Side-chain edits in a minibinder against Staphylococcus ArdA

The surface covered by the starting binder comprised a strand near the N-terminus of the target, the Staphylococcus antirestriction protein ArdA, together with parts of other strands and a helix. The binder, a 68-residue miniprotein, paired its first strand with that N-terminal strand and laid its first helix across the adjoining surface.

Target sequence: MKNLTIKENQPAIYITNLGKYTEGKHVGQWLNVPATQDQFNQALKNIGVDGVQYEEYFLTDWENIGGISQYSNIERVNDMAKIQIAINEKLYNFFGADQEITYFNDDKYKVMEILNDYAKEQADELTTDEIIENIESMRIFAQDQYNTCLLYTS

Starting binder sequence: MSEVPLSREILKKFLKLLERVLDENPDVEDEEVIIEIGNYRFTVILKDGEFEILSVEELSEEEEEEEQ

Folding the sequences together gives this model.
Amino acid sequence: MKNLTIKENQPAIYITNLGKYTEGKHVGQWLNVPATQDQFNQALKNIGVDGVQYEEYFLTDWENIGGISQYSNIERVNDMAKIQIAINEKLYNFFGADQEITYFNDDKYKVMEILNDYAKEQADELTTDEIIENIESMRIFAQDQYNTCLLYTS
Amino acid sequence: MSEVPLSREILKKFLKLLERVLDENPDVEDEEVIIEIGNYRFTVILKDGEFEILSVEELSEEEEEEEQ
């Protein structure tokens, strides 16, 4: 493991032991994604998913990631995490480092929503690399849609 | 020399992310991890489920533009 850099907007999932959950116990942990296989296996071990007594997990929460659900596998999660990181980089480069995502930075939030919707819609048709290659074009499209909306509301 | 001034919110976010990293990597012997929050970069070394903060740097706009 080398050169691990974690950013404030790092995608993350909360992995929950499904078997223990059905027993009325809440056992889980957060996992930064994309995760290596070793990191994923460690998270499963930590929450008691051992492949023998408890074989199943599911996701009960997530942060800074779109296009996943409670039963998404780690491969789908990692793909959507890579897409979200690429989106975040384009938004950072376009809106600048000095701007925070707040109620007052509505533009960045709306462009992010459009990009997340694009990625979710394309996930069954395009590879992760193809979606990432298109992010800048989609950012331009999303910004143009947003600008058109402003013209109608002024 | 005084320490870099850090808000309570930045420290909370740092500790949250650090806890996840420690949980994910319990057996590393000597690995550096960079955690970036706002304009601050924390360089942390992990060893045997423990950590030590090596440095805290305040990033400038010029340093952010040098991203590769």
């Amino acid at each position: 493991m080398k050169n691990l850099t974690i950013k404030e907007n790092q995608p993350a999932i909360y992995i929950t032991n499904l078997g223990k959950y059905t027993e009325g116990k809440h056992v889980g942990q957060w996992l930064n994604v994309p995760a290596t296989q070793d990191q994923f296996n460690q998270a499963l071990k930590n929450i008691g998913v051992d492949g023998v007594q408890y074989e199943e997990y599911f996701l009960t929460d997530w942060e800074n990631i779109g296009g996943i659900s409670q039963y998404s596998n780690i491969e789908r999660v990692n793909d959507m995490a890579k897409i979200q990181i690429a989106i975040n980089e384009k938004l950072y480069n376009f809106f600048g480092a000095d701007q925070e995502i707040t109620y007052f930075n509505d533009d960045k939030y709306k462009v992010m929503e459009i990009l997340n919707d694009y990625a979710k819609e394309q996930a069954d048709e395009l590879t992760t690399d193809e979606i990432i290659e298109n992010i800048e074009s989609m950012r331009i499209f999303a910004q143009d849609q947003y600008n058109t909306c402003l013209l109608y509301t002024s | 020399m005084s320490e870099v001034p850090l808000s309570r919110e930045i420290l909370k976010k740092f500790l949250k992310l650090l806890e996840r990293v420690l949980d994910e990597n319990p057996d590393v012997e000597d690995e550096e991890v960079i955690i970036e929050i706002g304009n601050y970069r924390f360089t942390v070394i992990l060893k045997d489920g423990e950590f030590e903060i090596l440095s805290v740097e305040e990033l400038s706009e010029e340093e952010e533009e040098e991203e590769q």

All structures and effects on binding were computed predictions, and none was measured. Each candidate was made from, and compared with, the best design so far, termed the reference.

The first candidate carried V33->I, at a binder strand position that rested against target L4. Its predicted affinity fell relative to the reference. No reliable bound arrangement emerged, possibly because the extra methyl group fitted poorly beside the paired strands.

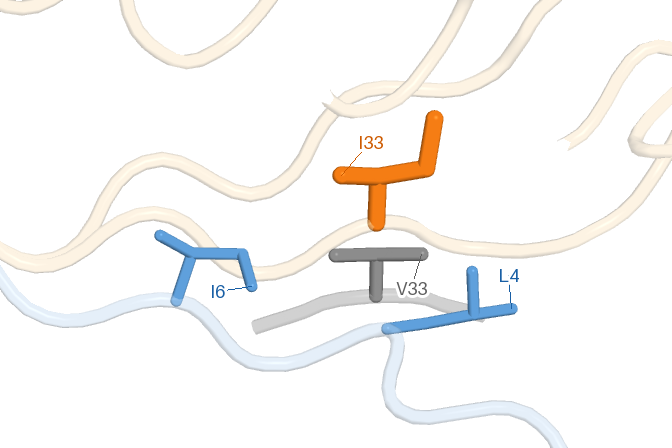
V33->I is shown near target L4 and I6, with the old side chain gray, the new one orange and target residues blue. These views use one predicted model apiece and draw its polar contacts as dashes; the discussion ignores those that don't recur across predictions.

D23->M + P26->E changed a helix residue whose backbone hydrogen-bonded to target N46 and a loop residue lying against target Q42. Introduced into the reference, the pair produced a loss in predicted binding. The binder could not be placed with confidence. Removing proline may have loosened the loop, but neither edit was tested alone.

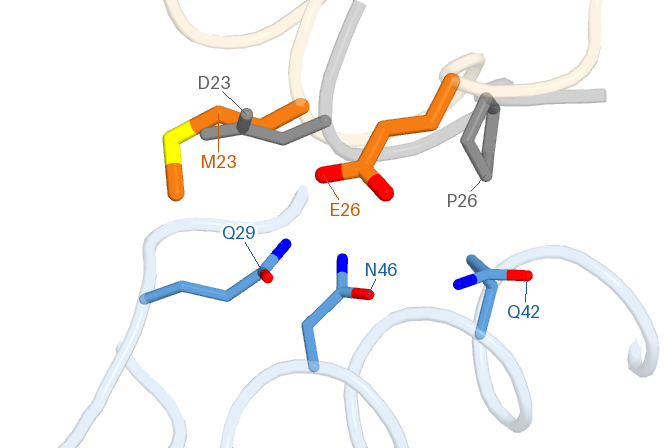
D23->M + P26->E is shown with target Q29, Q42 and N46.

E64->L + E67->S replaced two glutamates in the binder's second helix that had no persistent contact with the target. With these edits, engagement was predicted to be enhanced, and the candidate became the reference. L64 grazed target Y92, and the backbone of S67 hydrogen-bonded to target K7. Shedding two negative charges may have helped this acidic tail approach an acidic target, although the two contributions were not separated.

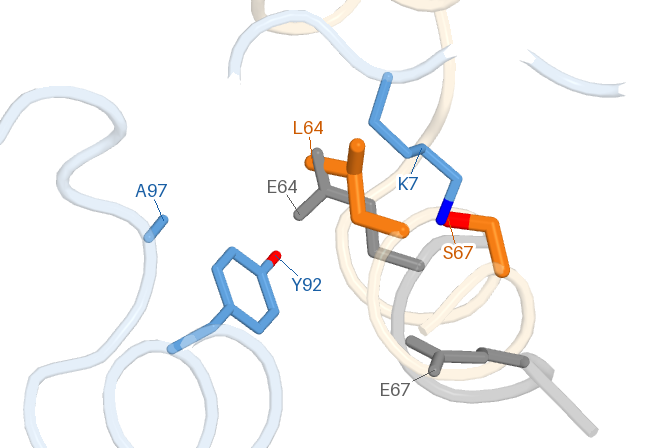
E64->L + E67->S is shown with target K7, Y92 and A97.

R20->I replaced a first-helix arginine that lay against target W30 and N32 and formed a salt bridge with target E63. Predicted affinity fell sharply, and no dependable complex was obtained. Arginine offers both a long packing surface and a terminal positive charge, and the short, branched isoleucine probably substituted for neither.

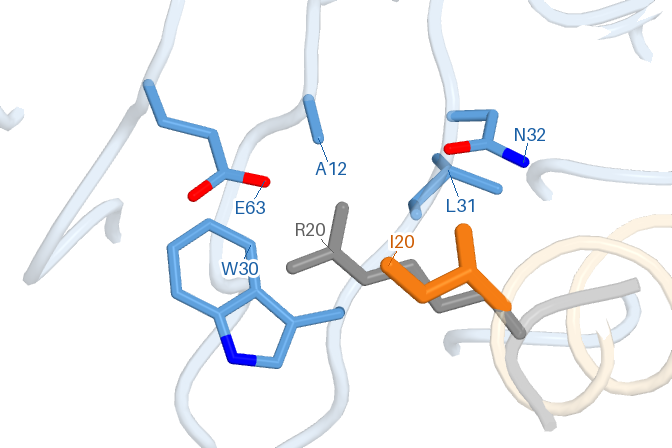
R20->I is overlaid on the reference pose with target A12, W30, L31, N32 and E63.

In D23->S + E36->P, the aspartate had bonded through its backbone to target N46. The glutamate, in the binder strand, had contacted target T5 and K7, forming a salt bridge with the latter and backbone hydrogen bonds with target I6 and E8. The pair produced a large loss in modelled binding and left the binder's position uncertain. Proline lacks the amide hydrogen needed for strand pairing, making it the likelier cause, though it was not isolated.

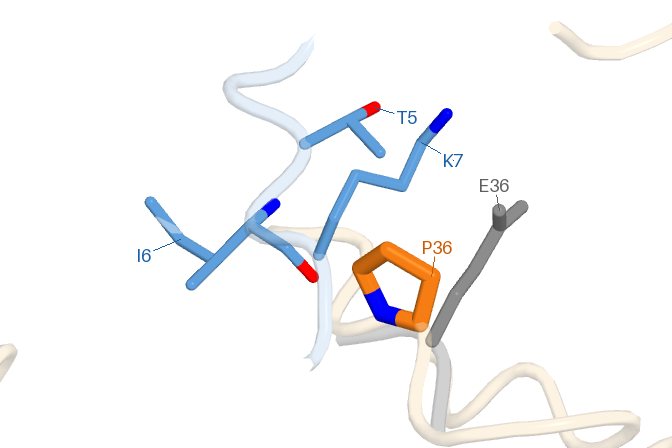
E36->P is overlaid on the reference pose with target T5, I6 and K7.

R20->V + I35->W changed the arginine contacting target W30, N32 and E63, along with a strand residue that brushed target I6. Engagement was predicted to be severely impaired, with no well-defined complex. Losing the arginine could have sufficed, so the effect of the bulky tryptophan remained unknown.

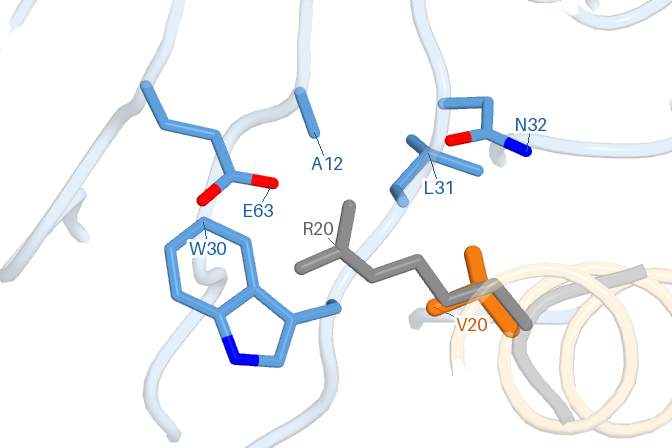
R20->V is overlaid on the reference pose with target A12, W30, L31, N32 and E63.

E36->I altered only the strand glutamate that lay against target T5 and paired its charge with target K7. Computed affinity fell steeply, and the binder had no reliable placement. Isoleucine generally suits strands and retains the backbone amide, which suggested that the glutamate side chain itself mattered.

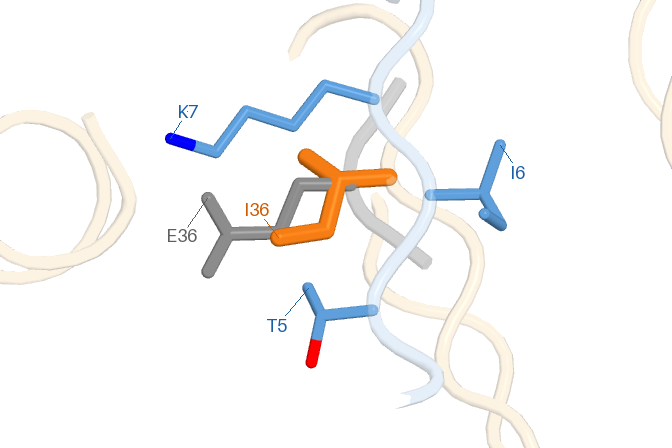
E36->I is shown with target T5, I6 and K7.

E31->G removed a side chain near the start of the binder strand that rested on target M1. The edit produced a large loss in predicted binding. No trustworthy arrangement was found. Besides giving up the contact, glycine may have made the strand too flexible to hold its pairing geometry.

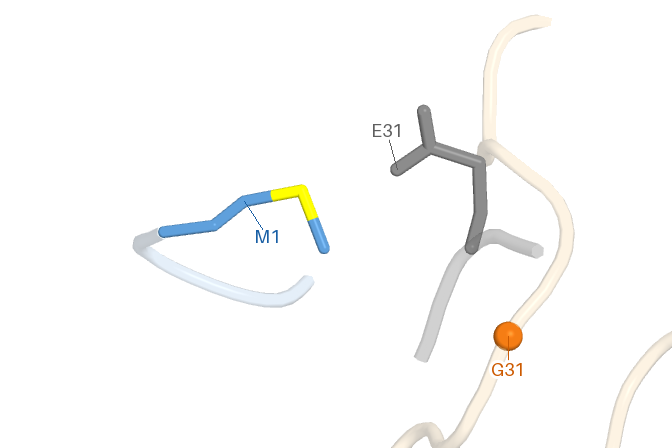
E31->G is overlaid on the reference pose with target M1.

V21->A + N25->D changed a helix valine in light contact with target I6 and N32 and a loop asparagine that grazed target Q39. Engagement was expected to be greatly impaired, and the complex was poorly defined. Such light contacts did not explain so large an effect; weaker helix packing or the added negative charge may have contributed.

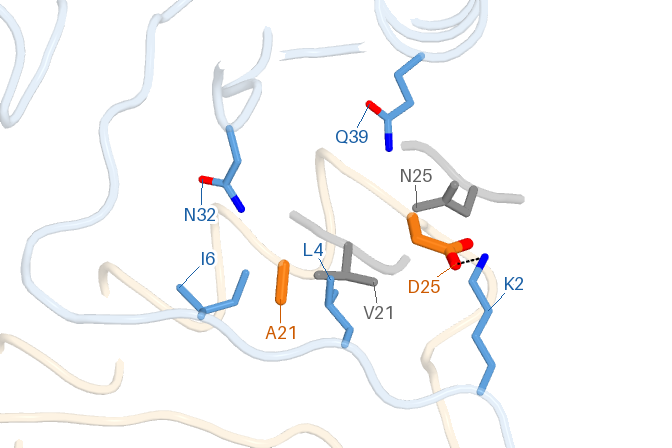
V21->A + N25->D is shown with target K2, L4, I6, N32 and Q39.

G38->P replaced the loop glycine just beyond the binder strand, whose backbone hydrogen-bonded to target E8. Predicted affinity fell far below that of the reference. No bound position could be assigned reliably, perhaps because the proline ring excluded a backbone shape that glycine adopted easily.

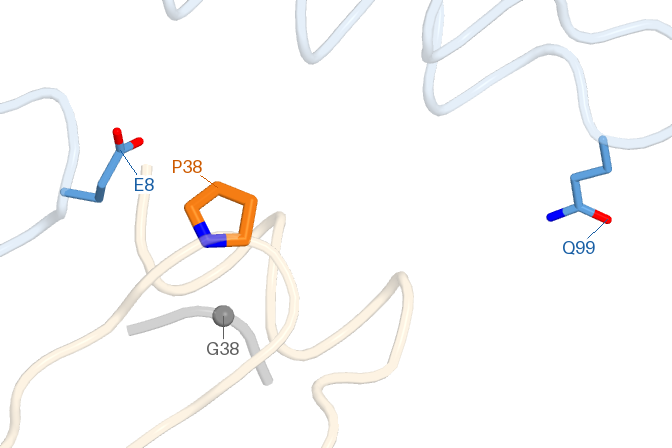
G38->P is shown with target E8 and Q99.

E36->Q substituted an amide for the carboxylate that formed the salt bridge with target K7. This produced a large loss in computed binding, with no dependable complex. Glutamine is nearly the same size as glutamate, so the result pointed to negative charge as the useful property, consistent with the isoleucine and proline candidates.

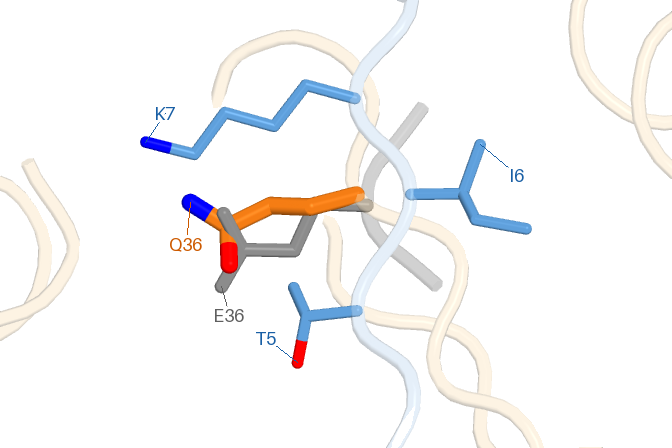
E36->Q is shown with target T5, I6 and K7.

R20->S put a small polar residue in place of the arginine that reached target W30, N32 and E63. Engagement was predicted to be strongly impaired, and the binder's location was unresolved. Polarity alone apparently replaced the reach and charge of arginine no better than a hydrophobic side chain had.

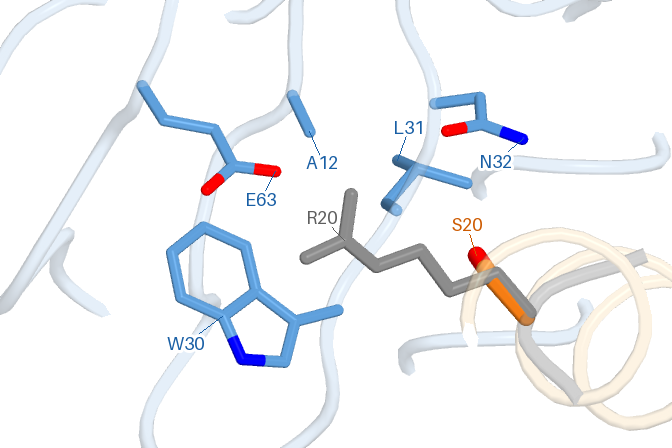
R20->S is overlaid on the reference pose with target A12, W30, L31, N32 and E63.

E24->N changed a first-helix glutamate that contacted target L31 and N32 and hydrogen-bonded to the backbone of the latter. Predicted affinity rose, and the edit was carried forward. N24 hydrogen-bonded to the backbones of both target W30 and N32 and stayed against target L31, while binder R20 lost its contact with target N32. An amide can both donate and accept hydrogen bonds, which probably suited this exposed backbone better than a carboxylate that only accepts.

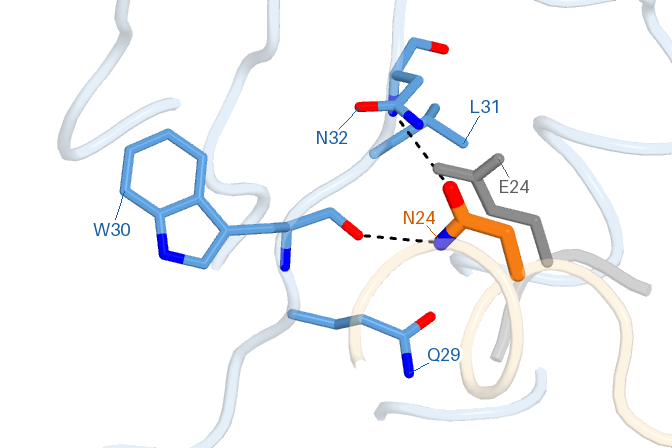
E24->N is shown with target Q29, W30, L31 and N32.

E31->D + V33->I altered two strand residues, the first now in light contact with target M1 and K2 and the second with target L4 and I6. Together they produced a loss in predicted binding. D31 lay against target M1 and K2 and bonded to the K2 backbone, whereas I33 only brushed target L4. Binder N25 and E32 gained contacts with target L4, but binder D23 and P26 lost theirs with target N46 and Q42. The earlier result for V33->I made it the more plausible cause.

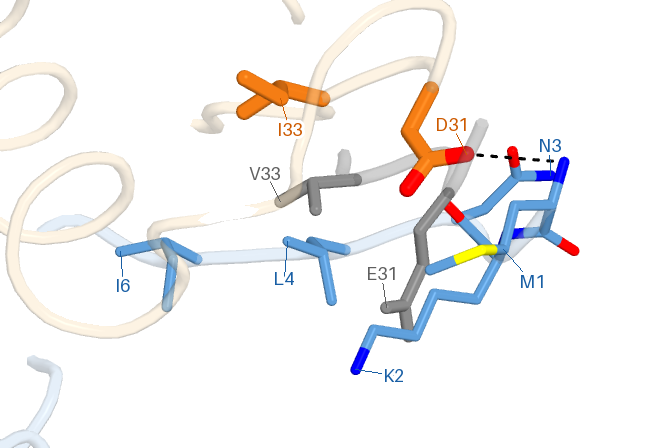
E31->D + V33->I is shown with target M1, K2, N3, L4 and I6.

R20->E + E65->Q reversed the charge of the residue contacting target W30 and E63 and neutralized a second-helix glutamate resting on target Y92. Modelled engagement was severely impaired, with no reliable bound structure. A glutamate facing target E63 would probably be repelled, and the share due to E65->Q could not be determined.

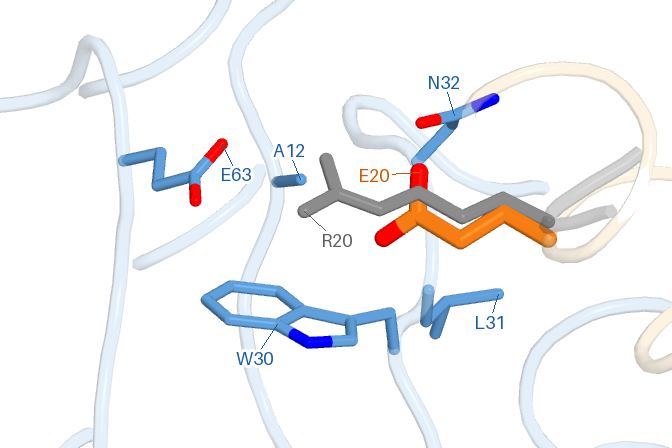
R20->E is overlaid on the reference pose with target A12, W30, L31, N32 and E63.

E31->D alone shortened the acidic side chain that grazed target M1 and K2. Predicted affinity stayed about level, and the reference was retained. D31 rested against target M1. The position therefore appeared to accept either acid, though not glycine, further implicating V33->I in the loss seen with the pair.

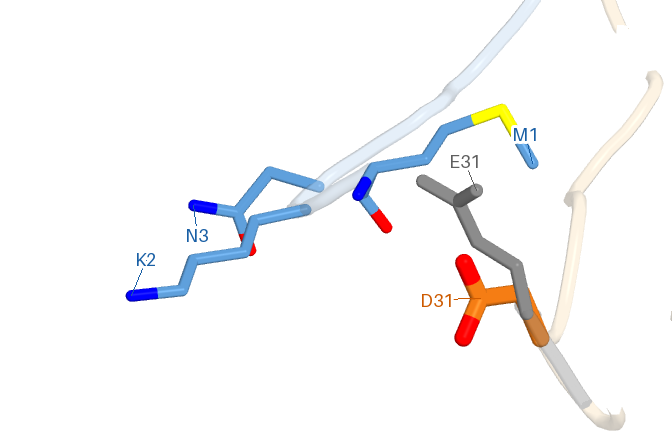
E31->D is shown with target M1, K2 and N3.

N25->Y replaced the loop asparagine that made only marginal contact with target Q39. It produced a gain in predicted binding, and the candidate became the reference. Y25 settled against target L4, I6 and Q39, while binder D23 and P26 lost their contacts with target N46 and Q42. Covering two hydrophobic target side chains with an aromatic ring probably outweighed those losses.

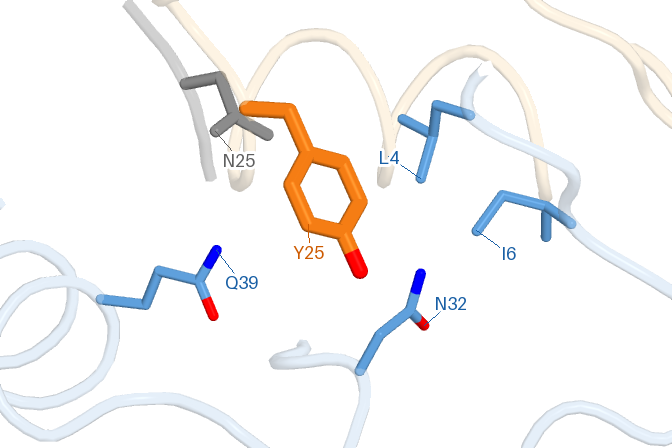
N25->Y is shown with target L4, I6, N32 and Q39.

Y25->V exchanged that ring, which spanned target L4, I6 and Q39, for a small branched side chain. Engagement was expected to be greatly impaired. V25 made no lasting target contact, and binder N24 lost its bond to the target N32 backbone. New contacts formed between binder N24 and target Q29 and between binder E36 and target T5. Hydrophobicity without the reach of tyrosine seemed insufficient.

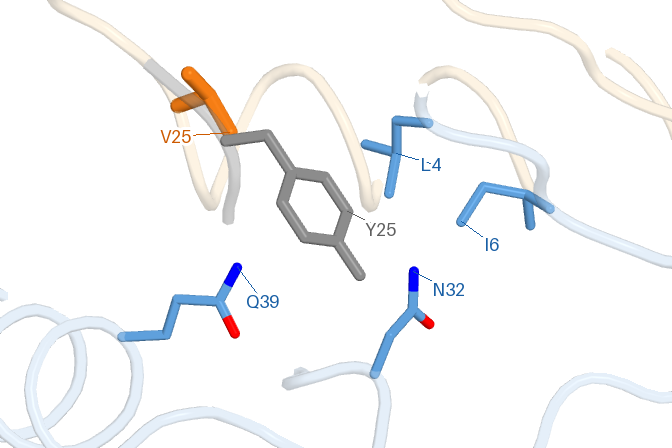
Y25->V is shown with target L4, I6, N32 and Q39.

K16->R changed a first-helix lysine that formed a salt bridge with target E63. Computed affinity fell relative to the reference. R16 kept the salt bridge, but binder V21 no longer lay against target I6. The larger charged group may have shifted the helix, although the contacts did not establish this.

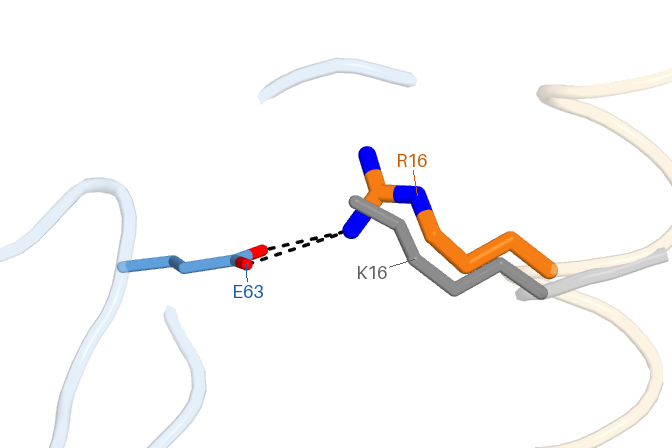
K16->R is shown with target E63.

The best design overall carried E24->N + N25->Y + E64->L + E67->S. Its predicted binding was far better than that of the starting design, and its interface was modelled with confidence.

Final binder sequence: MSEVPLSREILKKFLKLLERVLDNYPDVEDEEVIIEIGNYRFTVILKDGEFEILSVEELSEEELEESQ

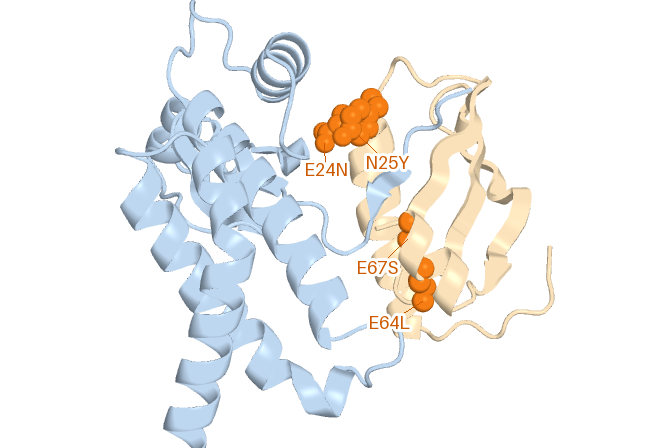
The final complex is shown with the target pale blue, the binder pale orange and the side chains that differ from the start as orange spheres.

Taken together, the predictions favored a binder strand whose backbone paired with target L4, I6 and E8 through positions 34 and 36, followed by glycine at 38. Along that strand they favored either acid at 31, valine at 33 and glutamate at 36, although the salt bridge from E36 to target K7 was absent from the final model, leaving the basis of that preference uncertain. In the first helix, they favored lysine at 16 and arginine at 20 facing target E63, with the arginine also lying on target W30, and asparagine at 24 to bond with the backbone of target W30 and N32. A large aromatic residue at 25 suited the patch formed by target L4 and I6, which binder V21 also touched, and a less acidic tail bearing L64 and S67 together reached target A97 and K7.

The predictions weighed most heavily against candidates that replaced binder R20 or E36, put proline at 38 or glycine at 31, shrank Y25 to valine, or combined V21->A with N25->D. Even the conservative enlargements V33->I and K16->R were disfavored.